User: The target is L-2-amino-thiazoline-4-carboxylic acid hydrolase.

Target sequence: MTDAPEITLEQLSGAYAMRAKFYMHMFDVLREEFGPEKTIELMGEATYRLGAEMGQKLKPHGPANIEALTEQFLAGIPCRDHLFAPELRKCDAEGMEIQFHRCPLKDNWEAAGREGEELEMLCRAAGAIDAGMFGAAGFTFKGETWKPGQTGCCRLIVEPGPVAVE

Starting binder: GRAERFVERLYDRMNLGNLSDRDTLFALNLLIALFEAIAEYFKDELDSGDSDSDYSENWYKASEYAIKELKKEKKDFKKRNPDLDI

In silico complex, binder last:
């Protein structure tokens, strides 16, 4: 039995490669049975549900503490500048906007030969995790996933959620 | 049937026995979420009455069984790895 070491860039890259493989296998098997459109709906629902569980930890910041949300979210992205190349475009009371210029999932799907509409579908299905995460935390999510022709990757847009008032 | 073979094929593709502990937990969580989505979809189909009921019922039952077995596996896995988190 060994202590768990701090995660390295190589180990983290390997974990994302494995997650990309999970998504590709899930997509291929589901598409064979349900076709591409239903597959993305089901996979997106699954990643949304997973995201909602992860988002429980962010609930103390909801519905409007954008600064604390952004700080915790970015701190949770290990090796962030290297793997995701995030660009924080906005962080104020009105909202958060982060442009990712890279995505290790997308990088691995491209390396496996996924492209065009199929790559867009995989990005969209996996990206639903963010809607689940920020939604469960009490915020409004308006992010966009990658589309063919873009040089960057996903763009996260999060705004305050509904405020309960009496 | 077809739904059961799908469940087995997807489970096998995830290769759970050869994953790190963190990757195993991720895979289990993702599979549970997927079959919950599938089960809910087909439960809604059955409740609406507009579908081929045998097809929808088979998928619903297979998905519910998969969820049950995966949650049992996750519970046992978390006992062996109490400090892991999603």
């Amino acid at each position: 039995m060994t202590d768990a070491p701090e995660i390295t860039l190589e180990q983290l890259s390997g974990a994302y490669a494995m997650r990309a493989k999970f998504y590709m296998h899930m997509f291929d098997v589901l598409r064979e049975e349900f076709g591409p459109e239903k597959t993305i709906e089901l996979m997106g629902e699954a990643t949304y549900r997973l995201g909602a569980e992860m988002g429980q930890k962010l609930k103390p910041h909801g519905p409007a503490n954008i600064e604390a949300l952004t700080e915790q979210f970015l701190a949770g992205i290990p090796c962030r500048d290297h793997l995701f190349a995030p660009e924080l475009r906005k962080c104020d009371a009105e909202g958060m906007e982060i442009q990712f210029h890279r995505c290790p999932l997308k990088d691995n799907w491209e390396a496996a030969g996924r492209e065009g509409e199929e790559l867009e579908m995989l990005c969209r299905a996996a990206g639903a995790i963010d809607a689940g995460m920020f939604g469960a935390a009490g915020f409004t999510f308006k992010g966009e996933t990658w589309k063919p022709g873009q040089t960057g990757c996903c763009r996260l847009i999060v705004e305050p959620g509904p405020v309960a008032v009496e | 049937g077809r739904a059961e073979r799908f469940v087995e094929r997807l489970y096998d593709r995830m290769n759970l026995g050869n994953l790190s502990d963190r990757d195993t937990l991720f895979a289990l969580n993702l599979l549970i979420a997927l079959f919950e989505a599938i089960a809910e979809y087909f439960k809604d189909e059955l409740d609406s009455g507009d579908s081929d009921s045998d097809y929808s019922e088979n998928w619903y039952k297979a998905s519910e069984y998969a969820i049950k077995e995966l949650k049992k596996e996750k519970k046992d896995f978390k006992k062996r790895n109490p400090d892991l988190d999603i």

Reply: All structures and binding effects described here are computed predictions, not laboratory measurements.

User: Binder R13 touches target H25 and V29, and binder A37 touches target E45. What does R13K+A37W do?

Reply: It is predicted to impair binding severely. K13 keeps both contacts, while W37 spreads over target L42, E45 and R49. Tryptophan may be too bulky there, though either mutation could be responsible.

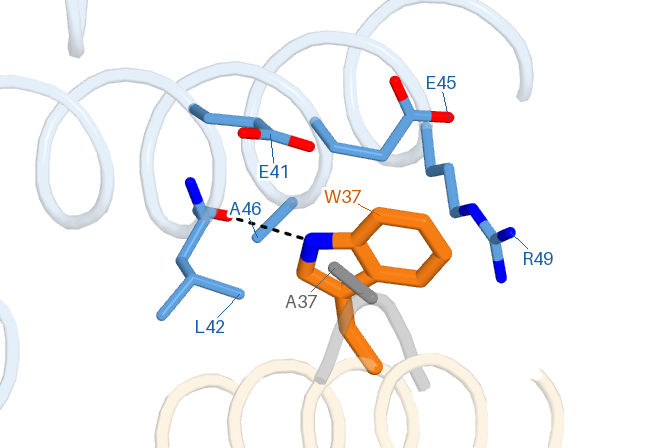
A37W near target L42, E45 and R49, with the old side chain gray, the new one orange and target residues blue. Throughout, dashed lines are the polar contacts of just the one model drawn; a bond that most other predictions lack is treated as absent in the text.

User: In the binder's second helix, D23 meets target M18, and L34 sits among target M26, L30, L42 and A46. What about D23S+L34H?

Reply: Predicted affinity decreases sharply. The mutant cannot be placed reliably, so its contacts are unknown. Polar histidine probably suits that hydrophobic pocket poorly.

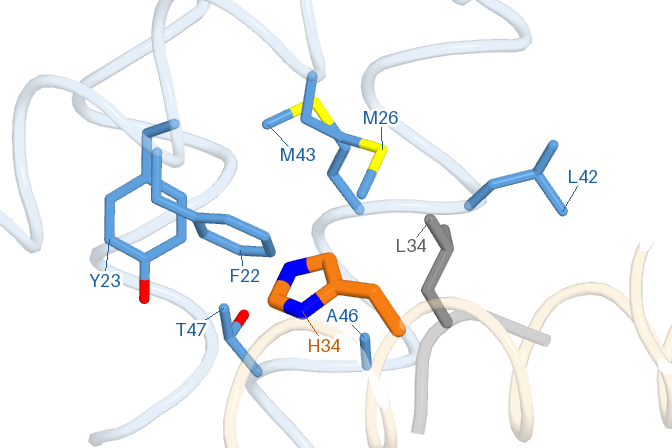
L34H among target M26, L42 and A46.

User: And A37I+F42W, at residues touching target E45 and F34, respectively?

Reply: A large predicted loss. I37 reaches target E45, A46 and R49, but W42 has no stable partner. Extra bulk at either position may shift the helix.

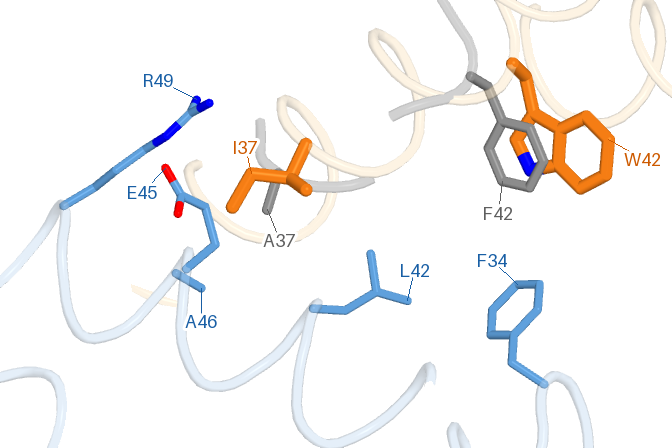
A37I+F42W with target F34, E45, A46 and R49.

User: Binder F26 lies against target R19, F22 and L50. How does D23M+F26W fare, also replacing the aspartate beside target M18?

Reply: Predicted affinity is essentially unchanged, so the start remains the running best. M23 adds target A15 and R19, while W26 trades target L50 for Y23. This region seems to accommodate larger side chains.

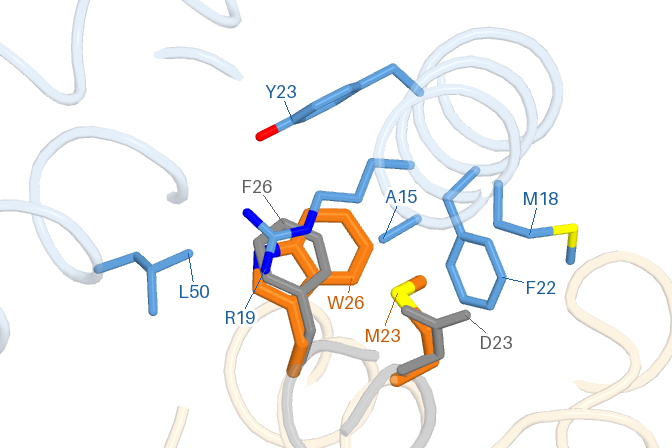
D23M+F26W with target A15, M18, R19, F22 and Y23.

User: What about R13K+A37L, changing the arginine on target H25 and V29 and the alanine on target E45?

Reply: The predicted effect is strongly negative. K13 retains only target H25, and L37 adds target A46 and R49. Farther away, binder L19 and F26 lose target F22, suggesting that enlarging position 37 disturbs how the helix sits.

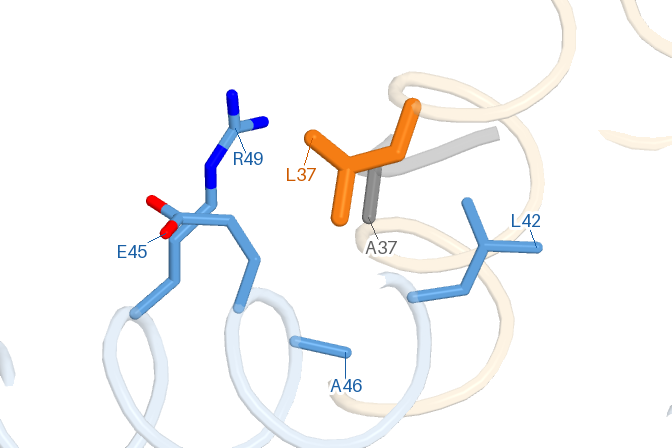
A37L beside target E45, A46 and R49.

User: Binder L30 rests on target Y23 and M26, and binder D23 on target M18. What follows from D23L+L30S?

Reply: Predicted affinity decreases greatly. L23 keeps target M18, but S30 touches target F22 instead of leucine's partners, and binder L19 loses target M18 and F22. Serine is probably too small and polar to replace leucine.

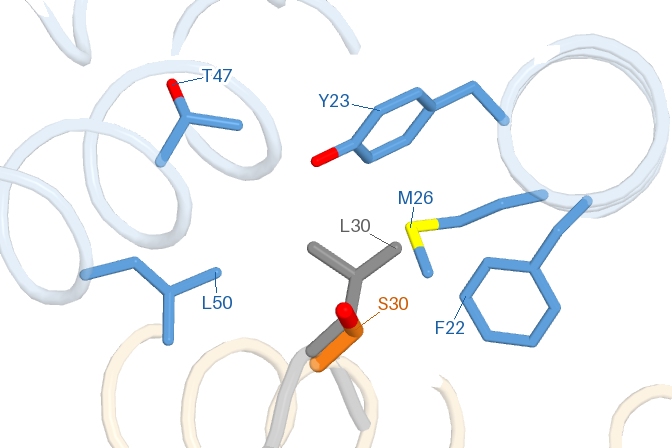
L30S near target F22, Y23 and M26.

User: L30E+A37L changes that same leucine and the alanine facing target E45. What happens?

Reply: It is predicted to impair binding greatly. E30 touches only target F22, while L37 meets target E45, A46 and R49. Burying a charge and crowding the helix could both contribute.

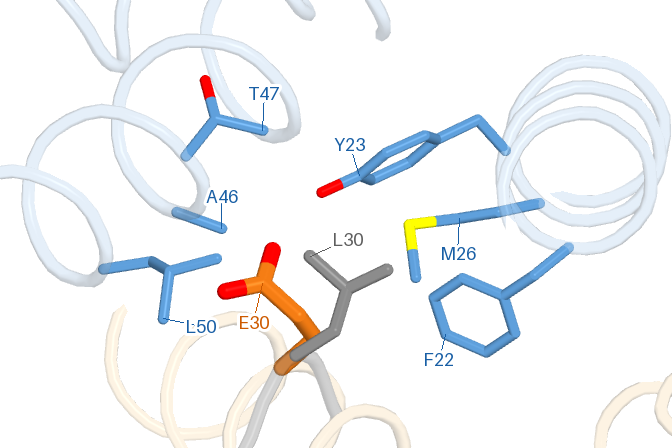
L30E near target F22, Y23 and M26.

User: How about R13K+F26Y? The arginine contacts target H25 and V29, the phenylalanine target R19, F22 and L50.

Reply: It is predicted to improve binding and becomes the running best. K13 keeps target H25. Y26 keeps target R19 and F22 and hydrogen-bonds to target Y23, so the added hydroxyl plausibly helps, although neither mutation is isolated. R13K's presence here also suggests that position 37 drove the earlier losses involving it.

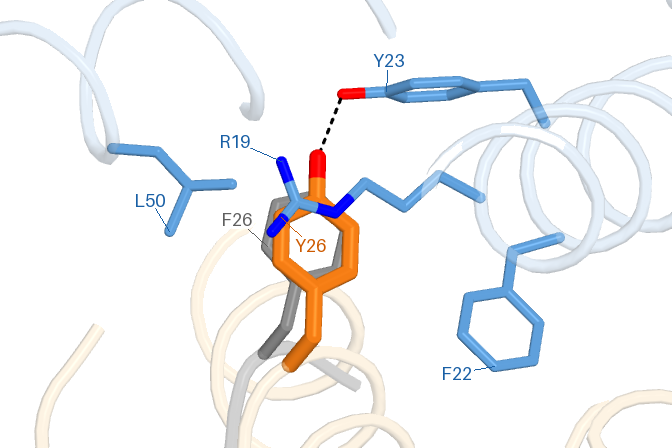
F26Y with target R19, F22, Y23 and L50.

User: In this running best, binder L30 touches target Y23, M26 and L50, and binder A33 touches target A46 and L50. What does L30A+A33Y do?

Reply: It brings a large predicted loss. Y33 adds target R49 and a hydrogen bond to target E53, but A30 contacts only target F22. As with serine and glutamate, the missing leucine packing is a likely cause.

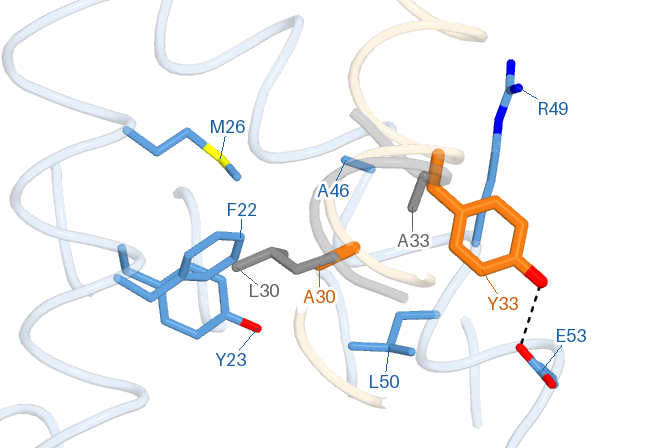
L30A+A33Y with target F22, Y23, M26, R49 and E53.

User: Binder L34 fills the space between target M26, L30, L42 and A46, while third-helix W59 lies on target E33 and F34. And L34F+W59F?

Reply: The predicted effect is strongly negative. No dependable bound arrangement emerges, so contacts cannot explain it. A rigid ring may fit leucine's pocket badly.

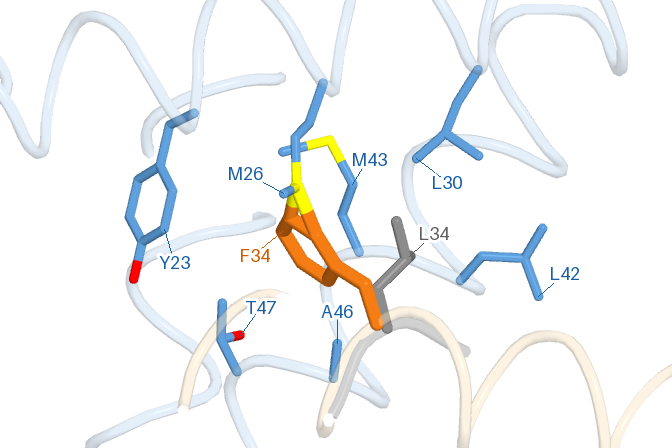
L34F amid target M26, L30, L42 and A46.

User: What about K13Q+L34F, changing that pocket leucine along with the lysine on target H25?

Reply: Predicted affinity again decreases steeply. Q13 only grazes target F22 and H25, and F34 keeps target M26 and A46 but loses target L30 and L42. Since both mutants share L34F, a shape mismatch there seems likely.

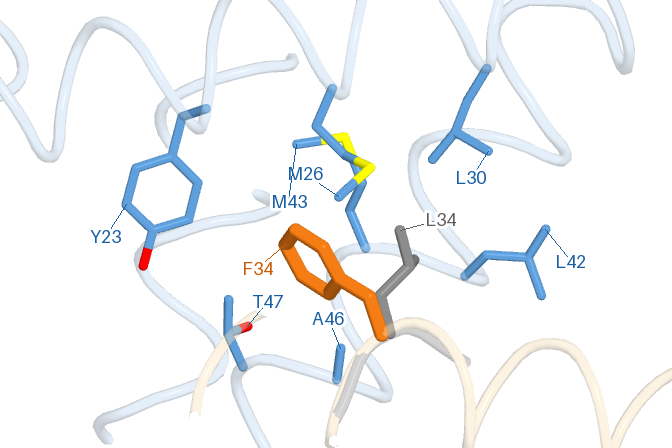
L34F with target M26, L30, L42 and M43.

User: In the binder's first helix, R2 forms a salt bridge with target E33, and L10 touches target M26. How does R2S+L10F fare?

Reply: A large predicted loss results. S2 makes no lasting contact, while F10 still meets target M26. The missing charge pair may be responsible, or the larger ring, or both.

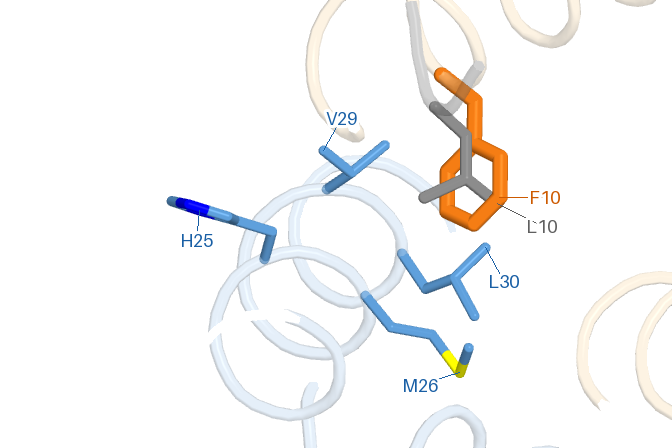
L10F near target H25, M26 and V29.

User: Binder D23 touches target M18, while binder D83, in a loop, has no regular partner. What does D23L+D83H do?

Reply: The predicted effect is about neutral, and neither mutation is kept. L23 touches target A15, M18 and F22, and H83 remains unengaged. Leucine thus appears tolerated at 23, which points to L30S in the earlier D23L+L30S loss.

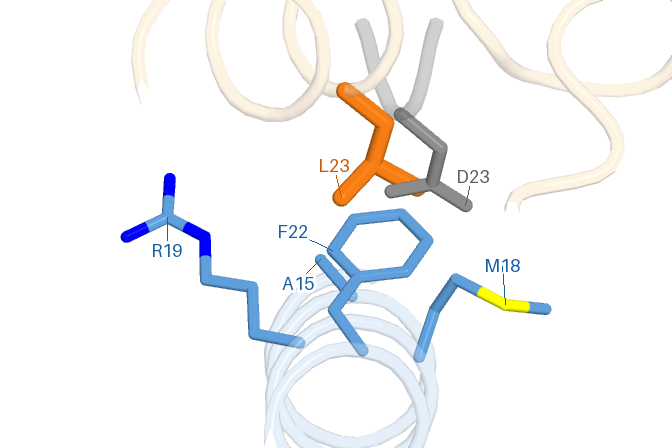
D23L beside target A15, M18 and F22.

User: And A33Y+W59F? The alanine sits against target A46 and L50, the tryptophan against target E33 and F34.

Reply: Predicted affinity increases, making this the running best. Y33 keeps alanine's partners, lies along target R49 and hydrogen-bonds to target E53, while F59 preserves tryptophan's contacts. Tyrosine's longer reach may explain the gain, though the mutations are not separated. Their earlier losses probably came from the accompanying L30A and L34F.

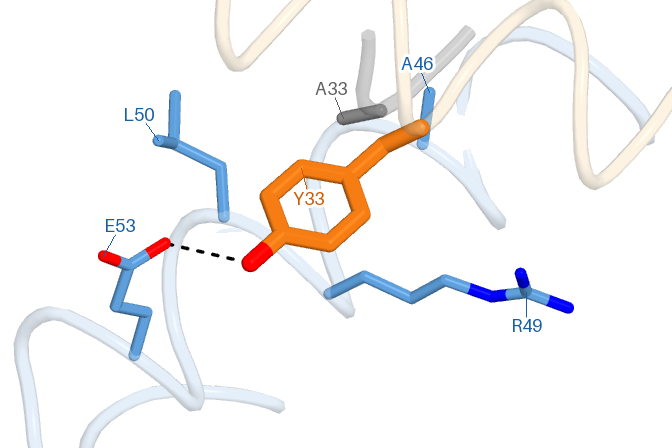
A33Y with target A46, R49, L50 and E53.

User: Binder Y55 now hydrogen-bonds to target E33, and binder F59 touches target E33 and F34. What about Y55R+F59Y?

Reply: Predicted binding hardly changes, so the running best stands. R55 only brushes target E33 and F34, while Y59 keeps the ring contacts and hydrogen-bonds to target E33. One hydrogen bond may simply replace another.

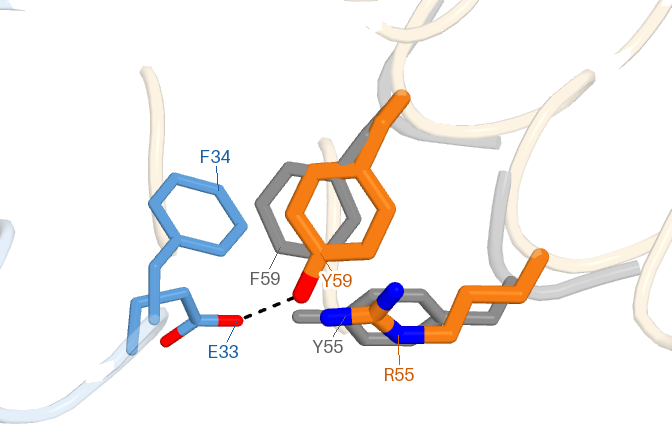
Y55R+F59Y beside target E33 and F34.

User: Binder M14 contacts target F22 and M26, and binder D23 still meets target M18. What does M14V+D23Y do?

Reply: Predicted affinity stays about level, and the mutant is not carried forward. V14 keeps only target F22, while the new tyrosine covers target M18, R19 and F22. Binder L19 and Y26 lose target F22, so the packing changes may cancel.

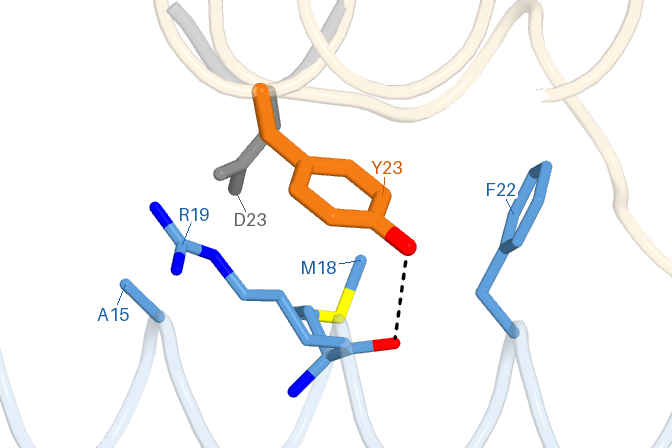
D23Y near target M18, R19 and F22.

User: Which design is best overall, and what does this target want?

Reply: The best carries R13K+F26Y+A33Y+W59F, a large predicted gain over the start, with a confidently modelled interface.

Final binder: GRAERFVERLYDKMNLGNLSDRDTLYALNLLIYLFEAIAEYFKDELDSGDSDSDYSENFYKASEYAIKELKKEKKDFKKRNPDLDI

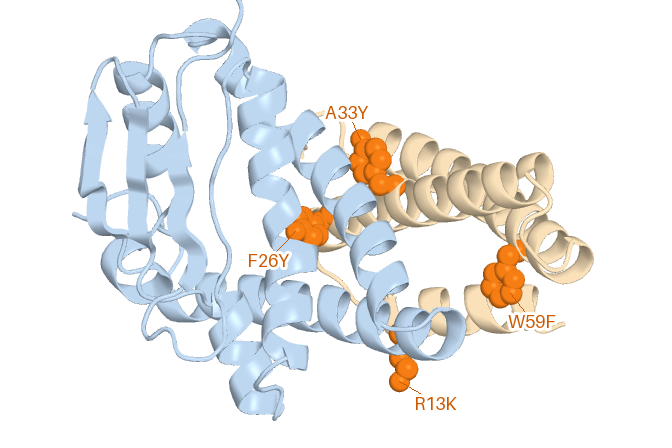
The final complex, with the target pale blue, the binder pale orange and the side chains of R13K+F26Y+A33Y+W59F as orange spheres.

The predictions favor a hydrophobic center on the binder's second helix: leucine at 30 against target Y23 and M26, and leucine at 34 among target M26, L30, L42, M43 and A46. Binder F6, L10 and M14 extend this surface. On its flank, tyrosines at 26 and 33 combine packing with hydrogen bonds to target Y23 and E53, though each arrives with another mutation.

Around the edge, the favored design keeps salt bridges from binder R2 and R9 to target E33 and E32, from binder E36 and E40 to target R49, and from binder D85 to target K57. Binder position 59 appears to accept several aromatic rings, and position 23 takes larger side chains without a clear predicted benefit.

Judging from paired mutations, the predictions disfavor small or charged residues at binder position 30, histidine or phenylalanine at 34, and bulky replacements for alanine at 37. R2S+L10F and A37I+F42W also argue for keeping binder R2, L10 and F42.